# Side-chain swaps in a minibinder for alanine--tRNA ligase

The target is alanine--tRNA ligase.

Target sequence: MFKGGLADHAEATTSLHTATHLLQAALRKALNDDGIAQKGSNITAERLRFDFSFPRKLTREELDETERLVNEAIERDLPVTCDEMTVDEAKAKGAIGLFESKYGSRVKVYTMGDFSCEICGGPHAERTGSLGKFKIIKEEASSAGVRRIKAVLIK

Starting binder sequence: SRRERLLSLREKLKNVFEDIDLEYFFGSSKENKAVYLIWIVQVGQRRGIEISKEEAFEVLQMIYEEYKKQ

Structure prediction before any mutation:
Amino acid sequence: MFKGGLADHAEATTSLHTATHLLQAALRKALNDDGIAQKGSNITAERLRFDFSFPRKLTREELDETERLVNEAIERDLPVTCDEMTVDEAKAKGAIGLFESKYGSRVKVYTMGDFSCEICGGPHAERTGSLGKFKIIKEEASSAGVRRIKAVLIK
Amino acid sequence: SRRERLLSLREKLKNVFEDIDLEYFFGSSKENKAVYLIWIVQVGQRRGIEISKEEAFEVLQMIYEEYKKQ
């Protein structure tokens, strides 16, 4: 059924936004690399595109494990919670994200169970179980040292 | 004709079909192929473009055959 409204678009982009956080956490686990940093993101109602620092093409096995971890987190129906705190508090909590240090700056931190913790303005789904099935559709070079994953949610 | 319809769908959803790794898709299980096809249908529905799983598969096959001739 076609739904051509802002509500349908917003729901789809919100779900994909939440999936991007699961993807980043899953990549760090699957590649055993806590140094992976987001280098860009573009989300439409149809798919997410996530650019990240990594020095080589991912293997099929690594992509499959990443996909499995995200779907596992979705199947666990993790709560998605938001807390406002200072940048220093977010760092102490181990939140991933772009830190632009201003003394006393406050940020939103979204936590998805024990799986993901990131600085992000939102919005996000309330629970991971509502996202649907996650599928990586393509992995490619974006630039030197930067990989790009395109992924989707199937409902 | 059927071919004219498939070419029209291919053009209308060009960026969707271009985002699929054809070697992986055709080398994957029936279950994995189905996931991609459902996604293509889902995108079509969102854009107001009617496309079946069967038509999506045929378009992918058309593109892949062109690729293999290179």
């Amino acid at each position: 059924m076609f739904k051509g409204g802002l509500a349908d678009h917003a729901e789809a982009t919100t779900s994909l936004h939440t999936a991007t956080h699961l993807l980043q956490a899953a990549l760090r686990k699957a590649l055993n690399d806590d140094g992976i940093a987001q280098k860009g993101s573009n989300i439409t109602a149809e798919r997410l595109r996530f650019d990240f620092s990594f020095p080589r093409k991912l293997t099929r096995e690594e992509l499959d494990e990443t996909e499995r971890l995200v779907n596992e987190a979705i199947e666990r129906d993790l709560p998605v919670t938001c807390d406002e705190m200072t940048v220093d508090e977010a760092k102490a909590k181990g939140a991933i994200g772009l830190f632009e240090s201003k003394y006393g700056s406050r940020v939103k931190v979204y936590t998805m169970g024990d799986f993901s913790c990131e600085i992000c303005g939102g919005p996000h789904a309330e629970r991971t179980g509502s996202l649907g099935k996650f599928k990586i559709i393509k992995e490619e070079a974006s630039s030197a040292g930067v990989r790009r994953i395109k992924a989707v949610l199937i409902k | 004709s059927r071919r004219e319809r498939l070419l029209s769908l291919r053009e209308k959803l060009k960026n969707v079909f271009e985002d699929i790794d054809l070697e992986y898709f055709f080398g994957s299980s029936k279950e994995n192929k189905a996931v991609y096809l459902i996604w293509i249908v889902q995108v079509g529905q969102r854009r107001g473009i009617e496309i079946s799983k069967e038509e999506a598969f045929e378009v992918l096959q058309m593109i892949y055959e062109e690729y293999k001739k290179q």

All structures here are predicted, and each effect on binding is computed from them rather than measured.

## Helix 3 and neighboring helix 4

The first variant makes the swap N32D in binder helix 3, where the asparagine hydrogen-bonds to target K135. In the prediction, N32D appears beneficial to binding. The aspartate forms a salt bridge with K135, and this charge pairing probably explains the gain. Elsewhere, binder D21 settles against target K138, while binder Q42 loses its hydrogen bond to the backbone of target K155. This variant becomes the template, the best design so far, on which further swaps are made.

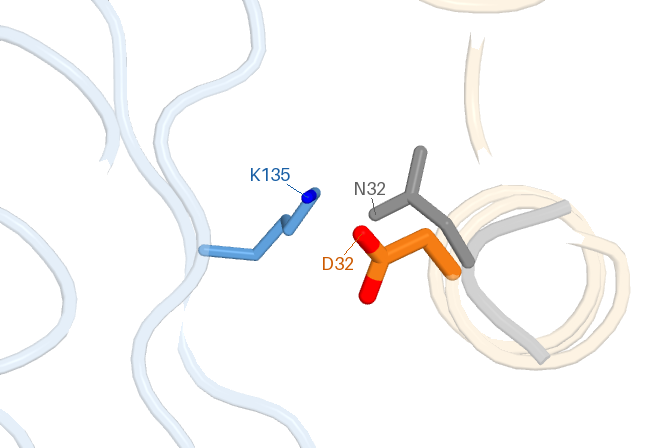
N32D beside target K135, with the old side chain in gray, the new one in orange and the target in blue. The close-ups each come from a single predicted structure, whose polar contacts are dashed; some don't hold up in repeat predictions, and the text doesn't count them.

K53L replaces a helix 4 lysine that has no lasting contact with the target. With K53L installed, the design is predicted to bind about equally well. The leucine finds no partner either, so the template stands.

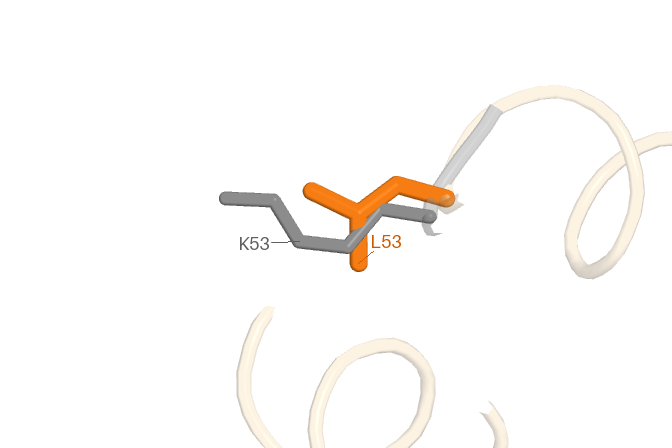
K53L, with no target residue near enough to draw.

## Helix 1 at target R47 and K150

Binder D19 forms salt bridges with target R47 and K150 and rests against the latter. Swapping it for tryptophan, D19W, likely disfavors complex formation, by a large computed margin. The ring lies against both target residues but cannot pair with their charges, which suggests that bulk is a poor substitute here.

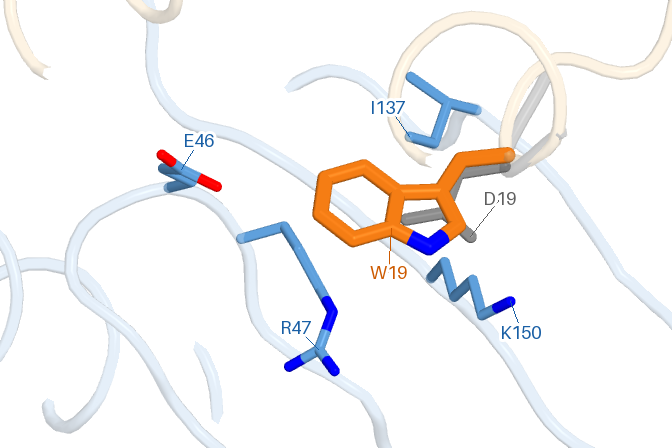
D19W among target E46, R47, I137 and K150.

D19E lengthens the same salt-bridging side chain by one carbon. Our model suggests that D19E greatly hinders recognition of the target. Yet the glutamate keeps the salt bridges. Farther away, target R60 trades a hydrogen bond to the backbone of binder Y24 for one to binder S28. These contacts do not explain so large a drop, though the shorter reach of aspartate may matter. The template keeps D19.

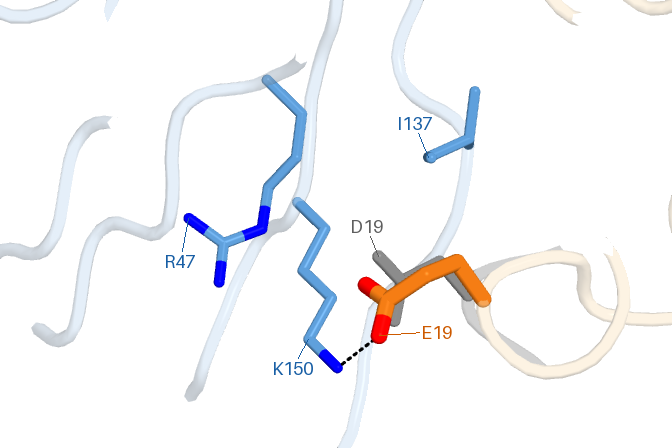
D19E with target R47, I137 and K150.

## Contacts with target E46 and K138

V43F puts an aromatic ring in helix 3, where the valine leans on target E46. In the prediction, V43F appears highly detrimental to binding. The binder can no longer be placed reliably, so there are no new contacts to read. The ring may be too large for the site, and the valine stays.

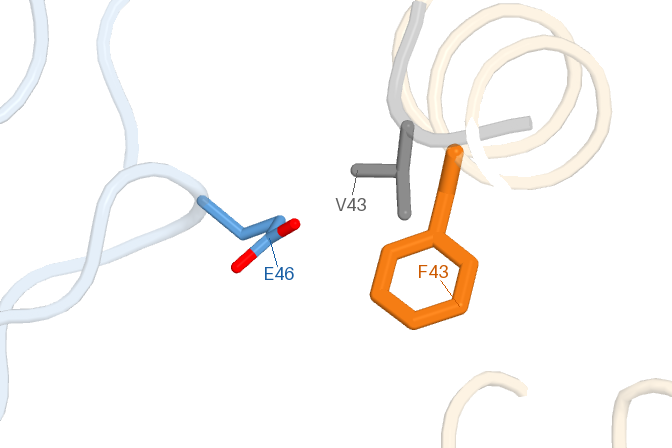
V43F next to target E46.

E18P alters a helix 1 residue whose backbone hydrogen-bonds to target K138. With E18P installed, the design is expected to be a far inferior binder. Its position on the target is uncertain. Proline restricts the backbone and lacks an amide hydrogen, so it plausibly distorts this stretch of helix. The template retains E18.

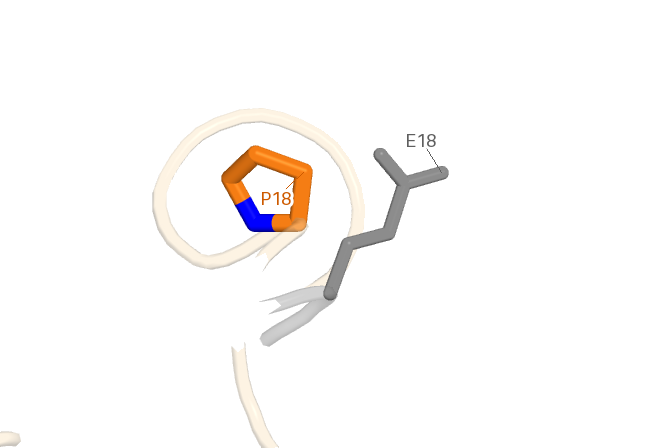
E18P, shown without target residues because none is close enough.

## Along helices 3 and 4

Binder V35, in helix 3, sits against target K133, K135 and I154. The swap V35L likely favors complex formation, according to the model. Leucine stays against the lysines, though both it and binder W39 lose touch with target I154. Binder Y24 now reaches target L63, and binder D32 presses on target K135 while nearing the like-charged target E67. Leucine may fit the hydrocarbon stems of the lysines better, and it generally suits a helix better than valine does. V35L joins N32D in the template.

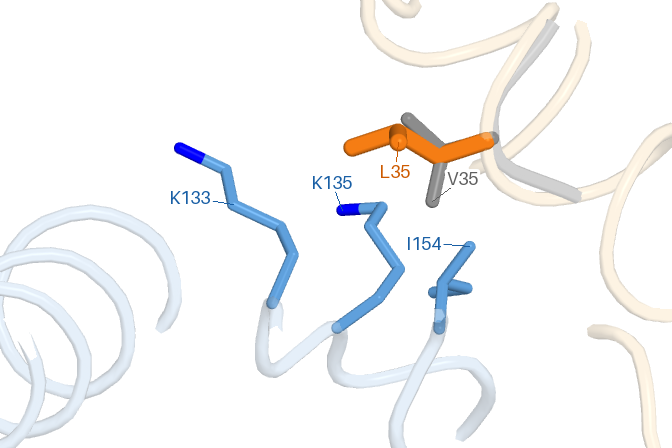
V35L with target K133, K135 and I154.

K69A trims a helix 4 lysine that makes no regular contact with the target. Our model suggests that K69A has little effect on recognition. Alanine is similarly uninvolved, and the swap is not kept.

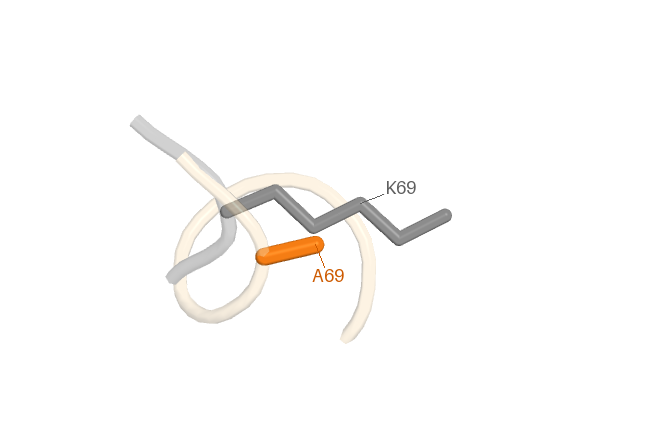
K69A, with no target residue in drawing range.

K30E reverses the charge of a helix 3 residue that lacks a stable target partner. The swap appears inconsequential for predicted binding. Glutamate gains no partner, so an added negative charge probably needs a base within reach to help. The template is unchanged.

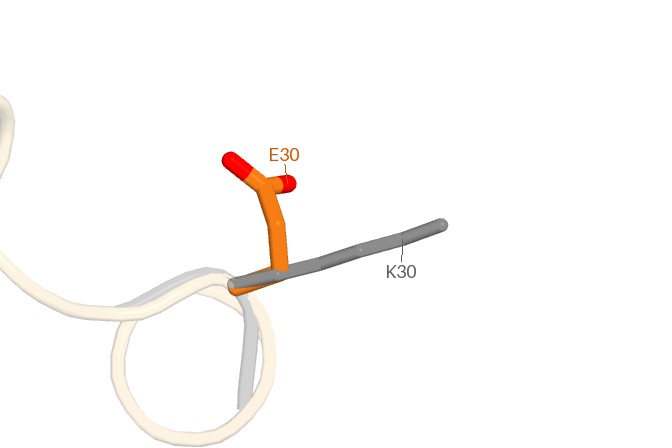
K30E, with no target residue close enough to show.

I38M changes a helix 3 side chain that rests on target I154. With I38M installed, the design is expected to prove an equivalent binder. Methionine covers the same residue, suggesting that this hydrophobic contact tolerates some change of shape. The template keeps isoleucine.

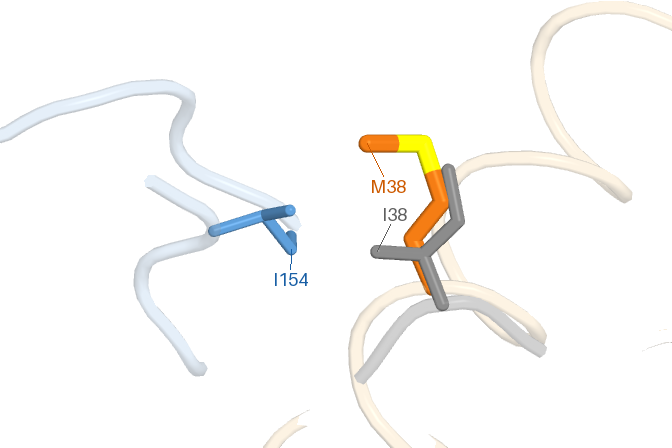
I38M against target I154.

## Helix 1 and the loop that follows

Binder I20 lies in a loop and only grazes target I137 and K138. The swap I20D likely disfavors complex formation, and the predicted loss is large. The aspartate forms a salt bridge with K138 but also sits near the negative target E140. Binder E18 approaches E140 too, exchanging its backbone hydrogen bond for salt bridges to target R49 and K138. Meanwhile, binder D19 loses its bridge to target R47 and its packing against target K150. The new charge pairs seem not to repay the repulsion and the disturbed D19 site, and I20 stays.

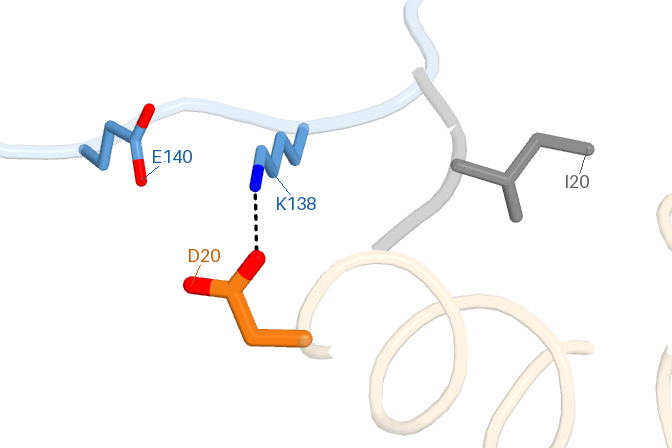
I20D near target K138 and E140, with the old binder overlaid on the new pose.

D19N removes the charge that pairs with target R47 and K150 while preserving side-chain size. Our model suggests that D19N hinders recognition of the target. Asparagine still touches K150 and hydrogen-bonds to it, but the salt bridges are gone. The penalty is milder than for glutamate or tryptophan, which implies that both compact shape and negative charge matter. The aspartate remains.

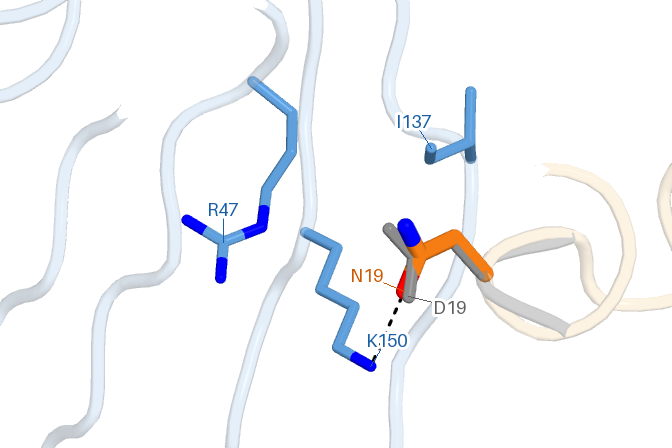
D19N with target R47, I137 and K150.

N15D adds an acid to helix 1, replacing an asparagine with no persistent target contact. In the prediction, N15D appears inconsequential for binding. The aspartate lies near the like-charged target E46, which binder R46 now touches. These changes may be minor or may cancel, and the swap is not carried forward.

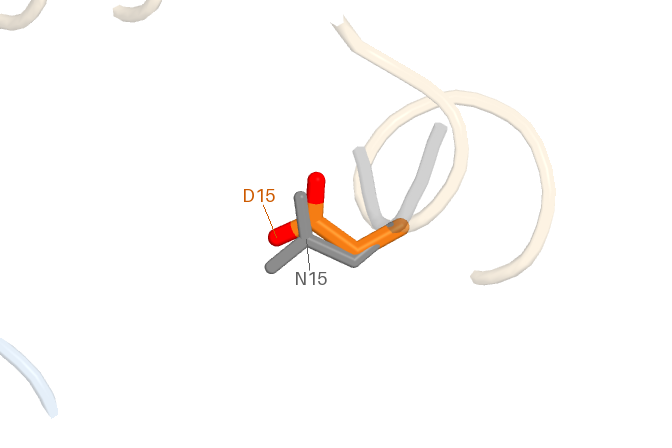
N15D, with no target residue near enough to be drawn.

## The target strand from K135 to I137

Y36M replaces a helix 3 tyrosine that lies across target K135 and I137 and hydrogen-bonds to the backbone of target I136. With Y36M installed, the design is predicted to be a superior binder. Methionine keeps the packing but gives up the hydrogen bond. Binder I20 and Y24 now close onto target I137, and Y24 hydrogen-bonds to target K135 in place of target R60 and D64. The slimmer, flexible side chain may let its neighbors approach the strand. Y36M enters the template.

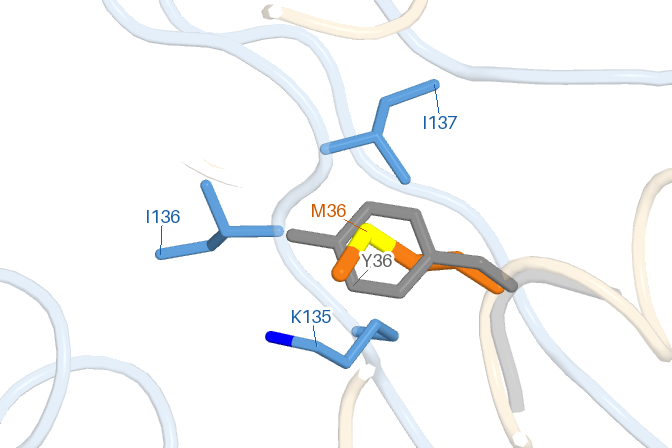
Y36M over target K135, I136 and I137.

## Other positions on helices 1 and 3

Binder K12, in helix 1, has no consistent contact with the target. In the model, K12L likely leaves complex formation unaffected. Leucine does not engage the target either, so its hydrophobic surface presumably goes unused. The template keeps the lysine.

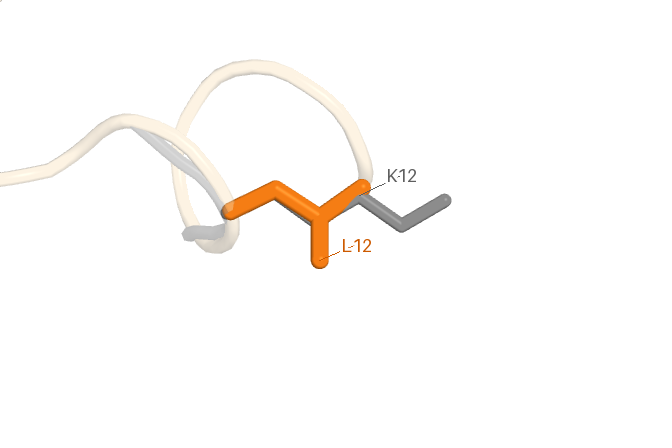
K12L, with no target residue close enough to appear.

Q45E places an acid at a helix 3 position with no sustained target contact. Our model suggests that Q45E does not appreciably affect recognition. The glutamate merely brushes target K3, probably too lightly to matter, and the swap is left out.

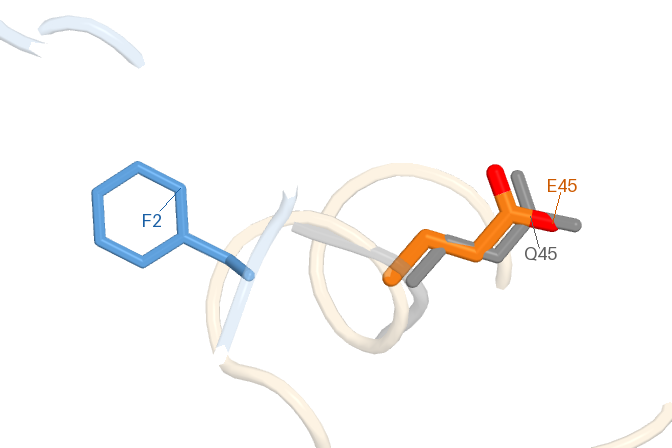
Q45E with target F2.

## The whole interface

The best design carries N32D/V35L/Y36M. It is predicted to bind far better than the starting design, and its interface is modelled with confidence.

Final binder sequence: SRRERLLSLREKLKNVFEDIDLEYFFGSSKEDKALMLIWIVQVGQRRGIEISKEEAFEVLQMIYEEYKKQ

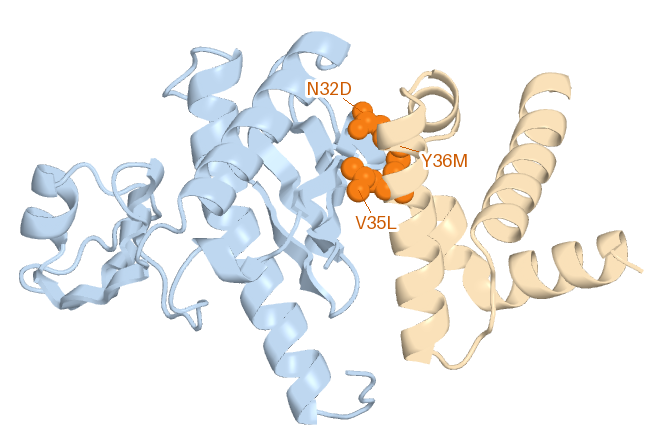
The final complex, with the target in pale blue, the binder in pale orange and the N32D/V35L/Y36M side chains as orange spheres.

The predictions favor a binder whose helix 3 lays nonpolar side chains across the target's strands, covering target K133, K135, I137, V152 and I154. Leucine is preferred at binder position 35 and methionine at 36, while isoleucine or methionine serves at 38. Aspartate is preferred at 32, beside target K135, although the final model shows packing there rather than the earlier salt bridge. Binder D21, Y24, S28, W39, Q42 and R47 also contact the target, but no variant tests alternatives to them.

Around helix 1, the predictions favor a short acid, aspartate, at binder position 19 to meet target R47 and K150, along with an undisturbed backbone at 18 and nonpolar isoleucine at 20. They argue against lengthening or neutralizing binder D19, and against proline at 18, aspartate at 20 or a bulky ring in place of valine at 43. Swaps at positions that do not already touch the target bring little predicted change.